# Mutating a nanobody against catechol 2,3-dioxygenase

The target was catechol 2,3-dioxygenase from Pseudomonadota, a bacterial enzyme that opens the aromatic ring of catechol. The site consisted mainly of strands bearing nonpolar and polar side chains, together with neighbouring loops.

Target sequence: MIASLDHVVLRAPFGEAAVAAYETLLGRRAESSRFQLGNVGLAIENEATTAHLASMAFATESLDKAEHLLQRRNVQTTRAGYGLALDPAATHGVPIALIERKDRPVMSDLTGADEAAAIAGLDHIVIRTPNPERAVAFYGGRLGLDLRLDRSNPQWGTRLLFFRCGDLVVEIAHDLGKGVSAGPDQLWGLSWRVPDIARAHARLQKSGVEVSSPRDGRRPGTQVFSVLSHTANVPTIVIGGLGRW

Starting nanobody: EVQLVESGGGLVQPGGSLRLSCAASGVTFSNNLMGWFRQAPGKGREFVATHINWDGDTRTNYADSVKGRFTISRDNAGNSVYLQMNSLRAEDTAVYYCLFQEAVWEFGPFGPKYWGQGTQVTVSS

The predicted pose of the binder on its target:
Amino acid sequence: MIASLDHVVLRAPFGEAAVAAYETLLGRRAESSRFQLGNVGLAIENEATTAHLASMAFATESLDKAEHLLQRRNVQTTRAGYGLALDPAATHGVPIALIERKDRPVMSDLTGADEAAAIAGLDHIVIRTPNPERAVAFYGGRLGLDLRLDRSNPQWGTRLLFFRCGDLVVEIAHDLGKGVSAGPDQLWGLSWRVPDIARAHARLQKSGVEVSSPRDGRRPGTQVFSVLSHTANVPTIVIGGLGRW
Amino acid sequence: EVQLVESGGGLVQPGGSLRLSCAASGVTFSNNLMGWFRQAPGKGREFVATHINWDGDTRTNYADSVKGRFTISRDNAGNSVYLQMNSLRAEDTAVYYCLFQEAVWEFGPFGPKYWGQGTQVTVSS
């Protein structure tokens, strides 16, 4: 049913400023306030209040088959434009749509000469949940994403669930200290991939983006750093050392 | 480079109290974890308590063996973390190490760990 994550939507009070910030961050030019990376799109829309990660859309091979299967799994859907919008009650408050896409969009043009220093794609998207078993039931059971990791870390007070989605991860994060409750899930953060993390870090610093020093990542051979500006309030890390995209 | 200076260890009777302090210098990244691990003779380091800052939010976590007896707190202006240890028991005897780790990701331990040299806590009659 789900082939990949097609795109994510960010909303910001001043969309043109957010687009400019993301051109700098991604090292790529927007077209019509949209970016296309190797494995995901990013759309930036206007919002009157605060900037946030607003929605996600998964790619399916057939909207008709997906709609039928979701109905059998007790997920109500609505046809909206060229996609299916999932009922927020089923998604626990995360705005989720499915779209049918035949051809991968063309990658956005580089703003500079060094492709290795530009963002190549998305590694994972993070969703916060007050109820990790509820999230497994939806993302695993109803959407059919493959649960690859379920890990708790007591010193950080977290439980993490990694669902494979094409070549990226949908990560569910739960605060163990707050326990289980009935509140909504929330789109939270993005992890971007780069071919060369040292060059990406240097480019971002030179461009005036606030970044942390690179450090070893969770997976052997990887490095990561935090991005602290130019994200329109989306918690953001950059990962390198993952090999070819 | 982050450096950590611990203080407050000592000898105390069972049921007594101690307050440990750890001051961090060289901190350049406000999103971080500070906390305490301990090591009893012949054992590995064990998690005691942590305090996490992330974008204005704070969290505290405790090992089950110390919940209700130990309280971690933090002075963000001075980059200092404190461990108030009450109702101390003989099994709390250990070298207590301060930990600092940058919070690259709110829900994960990305970043280098920095350890203090340790402060001895001895609970004995």

All structures and outcomes described here were computed, and none was measured in an experiment. Residues are numbered sequentially along each chain, without an antibody numbering scheme.

At the start, the binder's CDR3 loop lay across the strands around target W188 and reached target R215. Framework and CDR residues gathered around the target loop carrying Q155 and W156.

Step 1. Q101->K + V104->W changed two CDR3 residues. Q101 had hydrogen-bonded to and packed against target W156, while V104 had touched target R215, V224 and I237, its backbone bonding to S226. Predicted affinity decreased, and the starting design was kept. The variant could not be placed reliably on the target. A lost hydrogen bond or an oversized ring could have been responsible, but the two were not separated.

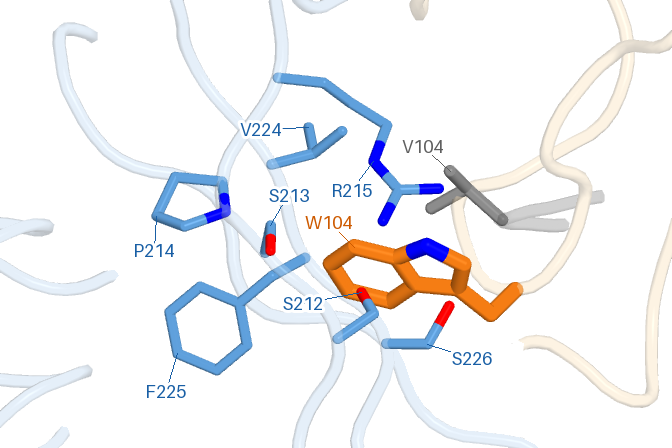
V104->W laid onto the earlier pose near target R215, V224 and S226, with the old side chain gray, the new one orange and target residues blue. The close-ups each come from a single predicted structure, whose polar contacts are dashed; the description keeps to bonds found in a majority of the models.

Step 2. V104->D, on its own, put an acid in place of the valine resting against target R215, V224 and I237. The result was a large predicted loss, and the mutation was dropped. No dependable binding pose emerged. Although R215 offered an opposite charge, stripping water from a carboxylate beside V224 and I237 was probably too costly.

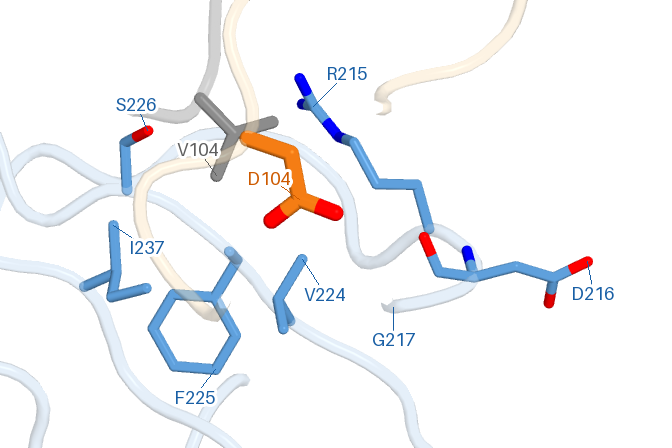
V104->D laid onto the earlier pose, with target R215, D216, V224 and I237.

Step 3. N53->R lengthened and charged a CDR2 residue that had no consistent contact with the target. Predicted binding was stronger, and this became the best design so far. The arginine made no lasting contact either, while binder V104 lost touch with target I237 and binder F107 with target L160. These contacts did not explain the gain.

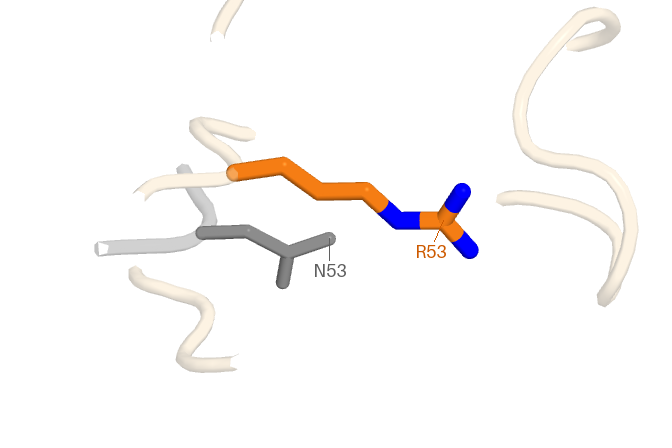
N53->R, with no target residue near enough to be drawn.

Step 4. R59->F + P109->L altered CDR2 and CDR3. R59 had formed a salt bridge with target D175 and a hydrogen bond to the backbone of target W156, a residue that P109 also leaned on. Predicted affinity was far lower, so neither mutation was retained. The variant's position on the target was uncertain. Phenylalanine cannot supply arginine's polar bonds, and removing proline may also have loosened CDR3.

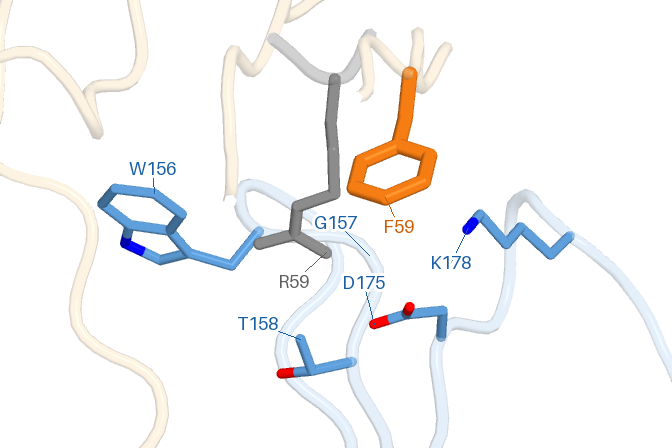
R59->F beside target W156, D175 and K178.

Step 5. Q101->E + G108->Y replaced the CDR3 glutamine bonded to target W156 and a glycine that only grazed it. The pair was expected to reduce affinity sharply and was discarded. With no trustworthy pose, the cause stayed open: a charge may have been unwelcome at 101, or the loop may have needed glycine's small size and flexibility.

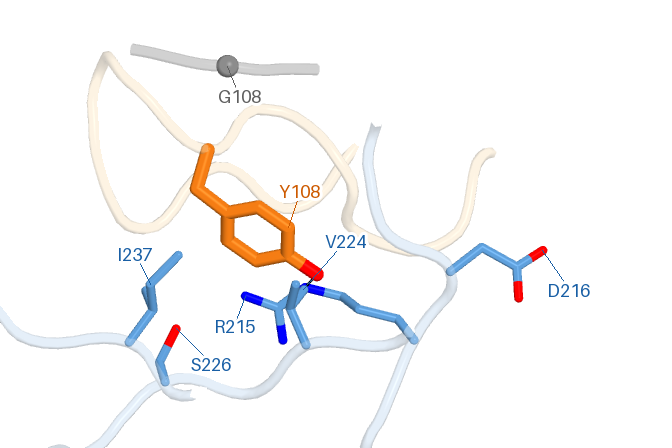
G108->Y with target R215, V224, S226 and I237.

Step 6. G111->K added a long, positive side chain at a CDR3 position that made no regular target contact. Predicted binding was much weaker, and glycine stayed. The variant found no convincing placement. Lost side-chain contacts could not account for this, but glycine permits backbone angles that other residues resist, so it may have supported the loop's shape.

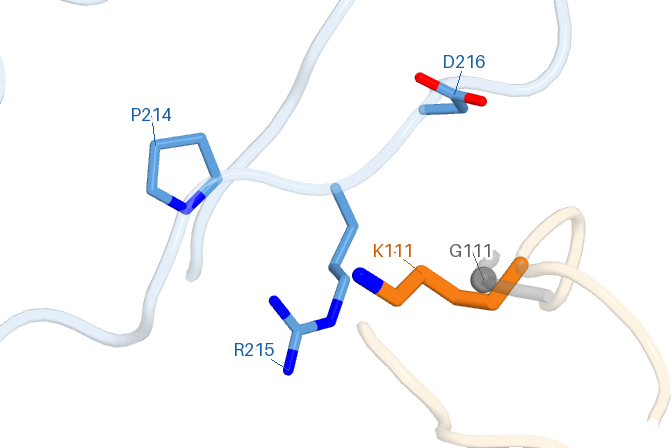
G111->K laid onto the earlier pose near target P214, R215 and D216.

Step 7. R59->I changed only the CDR2 arginine linked to target D175 and the W156 backbone. Predicted affinity decreased greatly, and the mutation was set aside. Again no reliable complex was obtained. Both nonpolar replacements had now fared badly, this one unaccompanied, suggesting that this polar edge of the site suited a long hydrogen-bond donor.

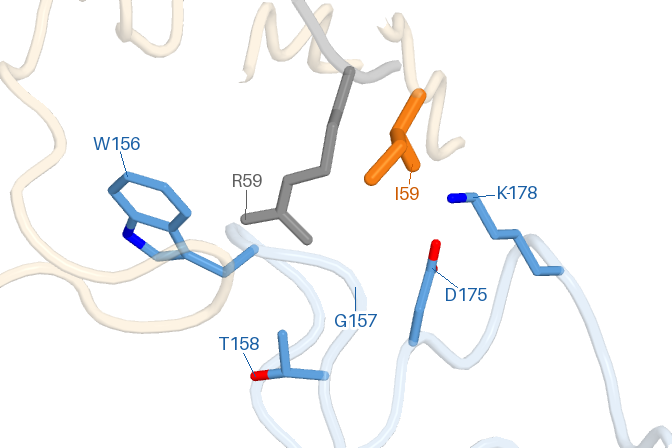
R59->I with target W156, T158, D175 and K178.

Step 8. A103->P + K113->E changed a CDR3 alanine lying against target W156 and a lysine that brushed target Q155. There was a predicted loss, and both were left behind. P103 still touched W156, and the backbones of binder P103 and V104 gained hydrogen bonds to target R215. However, R215 lost its salt bridge with binder E102 and its packing with V104. That exchange may have been unfavorable, though the charge reversal at 113 could also have contributed.

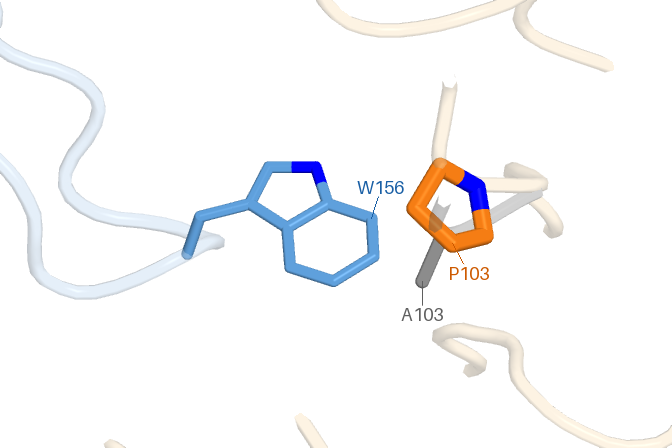
A103->P beside target W156, with the old binder laid onto the new pose.

Step 9. W54->Y + F107->Y exchanged aromatic residues in CDR2 and CDR3. W54 by then had no persistent target contact, whereas F107 sat against target R128, T158, A173 and W188. Predicted affinity increased, and both were carried forward. Y107 kept those neighbours and Y54 remained out of steady contact. Elsewhere, binder P109 shifted from target W156 to V224, binder F110 moved onto W156, and the R59 salt bridge lapsed. A hydroxyl plausibly suited the partly polar surroundings of 107, but neither mutation could be credited alone.

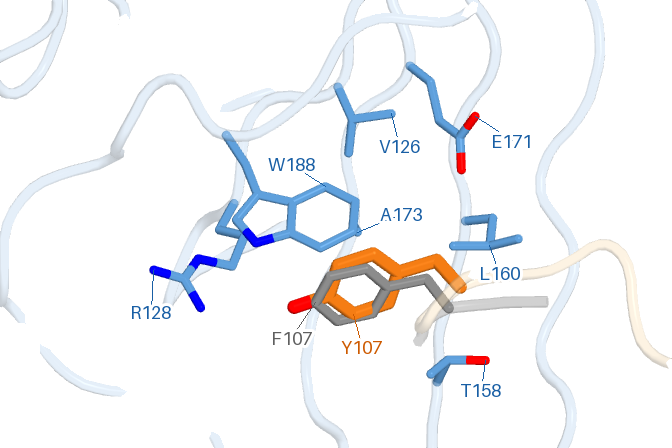
F107->Y among target R128, T158, A173 and W188.

Step 10. E106->L replaced a CDR3 glutamate that rested on target W188. Predicted affinity was higher, making this the best design so far. Leucine kept the contact, and its nonpolar side chain probably matched the indole ring better than an acid had. Binder R59 also regained its salt bridge to target D175, while binder Y107 added a hydrogen bond to target R128 and packing against L160.

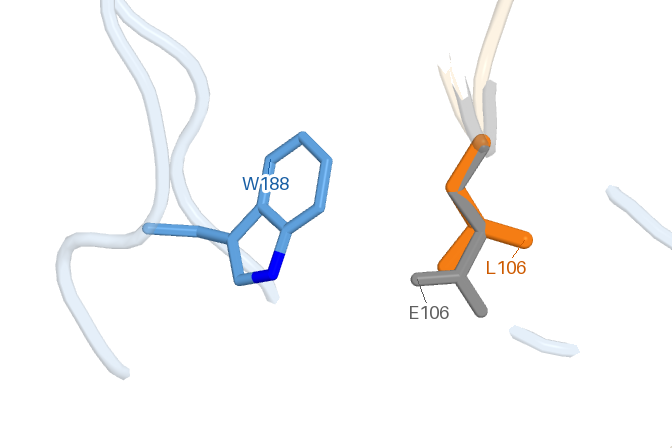
E106->L next to target W188.

Step 11. E102->Y substituted a ring for the CDR3 acid that formed a salt bridge with target R215. Predicted binding was weaker, so glutamate remained. Tyrosine lay against R215, but binder W105 lost contact with target T236, and binder Y107 lost its hydrogen bond to target R128. Packing on the arginine apparently did not make up for the charge pair. Unlike E106, this acid had had a positive partner.

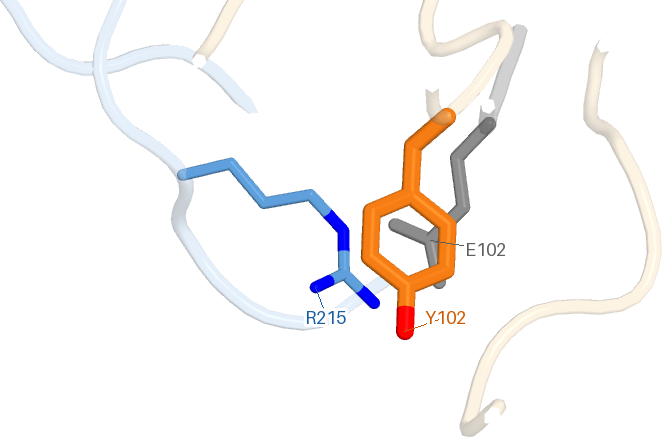
E102->Y next to target R215.

Step 12. W105->V shortened the CDR3 residue nestled among target H124, V126, W188, G189, L190, S191, P235, T236 and I237. A large predicted loss followed, and tryptophan was kept. Valine reached only I237. It preserved the nonpolar character of the position but was probably too small to fill the space the indole had occupied.

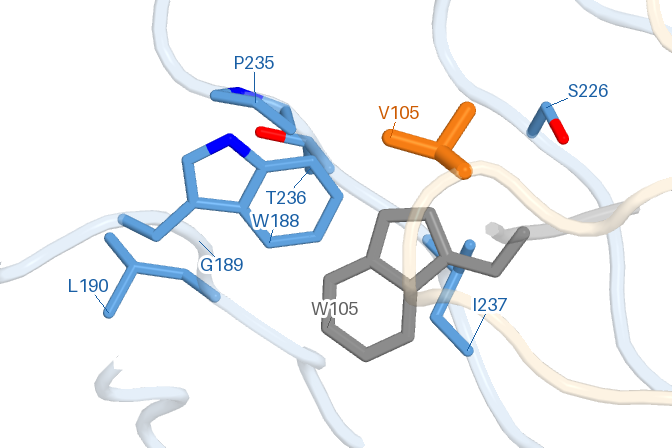
W105->V with target W188, L190, P235 and I237.

Step 13. Y107->L replaced a CDR3 ring that touched target V126, R128, T158, L160, A173 and W188 and hydrogen-bonded to R128 and D175. Predicted affinity fell steeply, and the mutation was not adopted. Leucine retained V126, A173 and W188 and made a backbone hydrogen bond to T158, but the bonds to R128 and D175 disappeared. Since phenylalanine had also served here, the loss likely reflected the missing ring as well as the hydroxyl.

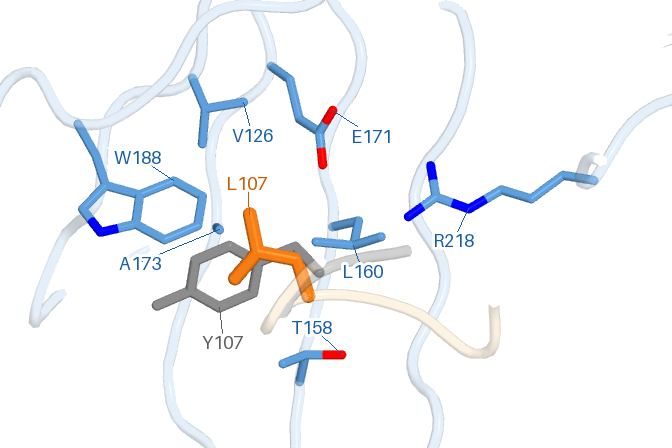
Y107->L among target V126, T158, A173 and W188.

Step 14. V104->L + F110->R changed CDR3 where valine touched target R215, V224 and F225 and phenylalanine touched target W156. The pair was expected to enhance affinity and was carried forward. L104 kept the R215 contact and the backbone bond to target S226, and R110 still lay on W156. Binder W105 gained a hydrogen bond to the target P235 backbone while losing T236, and binder Y107 packed against target D175. A small resettling of the loop may have helped, but each mutation's share was unknown.

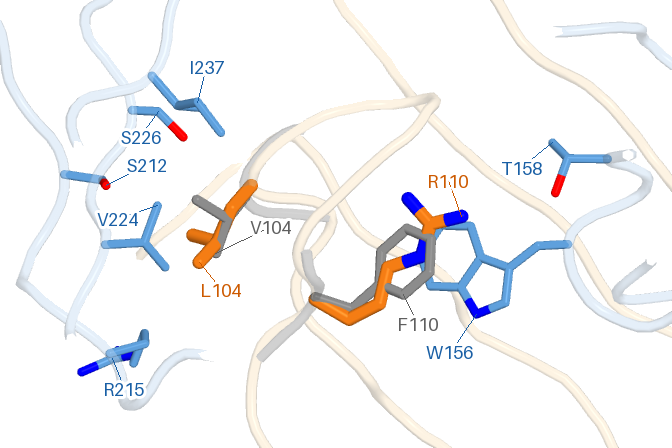
V104->L + F110->R with target W156, R215, V224 and S226.

Step 15. T50->S + W105->A trimmed the CDR2 threonine bonded to the target Q155 backbone and the CDR3 tryptophan lodged among target W188, L190, P235 and their neighbours. Predicted binding was far weaker, and both were dropped. Serine preserved threonine's contacts, whereas alanine only skimmed target S226 and I237. Together with step 12, this pointed to the missing indole as the likelier cause.

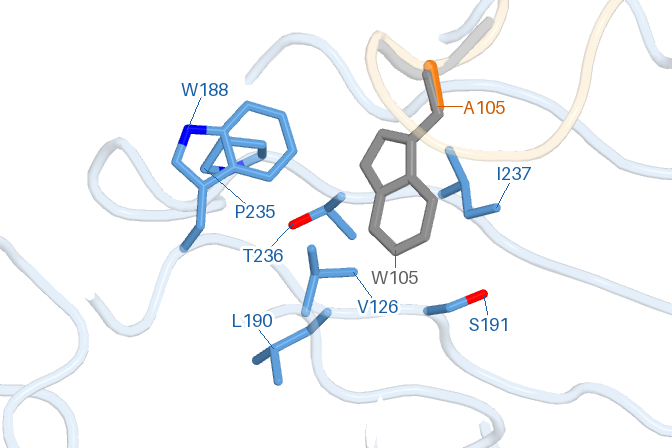
W105->A with target V126, W188, L190, P235 and I237.

The best design overall came from step 14 and carried N53->R + W54->Y + V104->L + E106->L + F107->Y + F110->R. Its predicted affinity was far higher than that of the start, and its interface was modelled with confidence.

Final nanobody: EVQLVESGGGLVQPGGSLRLSCAASGVTFSNNLMGWFRQAPGKGREFVATHIRYDGDTRTNYADSVKGRFTISRDNAGNSVYLQMNSLRAEDTAVYYCLFQEALWLYGPRGPKYWGQGTQVTVSS

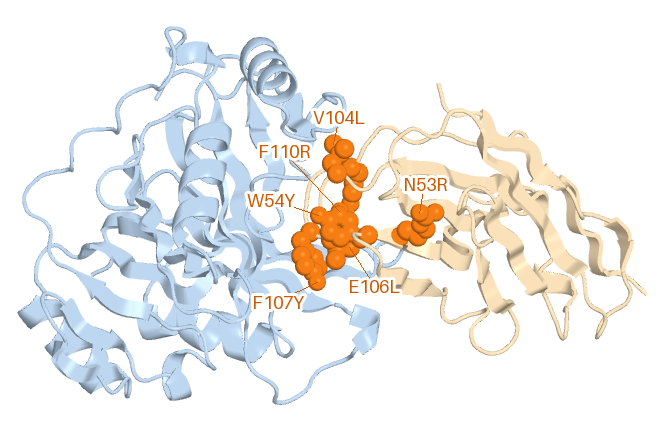
The whole final complex, with the target pale blue, the binder pale orange and side chains that differ from the start as orange spheres.

The predictions favored a binder that anchored CDR3 on the target's strands with two aromatic residues: tryptophan at 105, filling the space by target W188 and P235, and tyrosine at 107, reaching toward target R128 and D175. Beside these, they favored leucine at 106 and a moderately sized nonpolar residue, valine or leucine, at 104. Charges were worth keeping where they had partners, binder E102 with target R215 and binder R59 with target D175. Binder F37, F47, T50 and N61 held target Q155, while binder L33, I52, Q101 and A103 surrounded target W156, although none of these was tested alone.

The predictions argued against shrinking 105 or 107, placing an acid at 104, making 59 nonpolar or replacing G111 with lysine. A charge at 101, proline at 103 and a bulky ring at 104 or 108 also accompanied predicted losses, but only in paired mutations, so those warnings were less certain.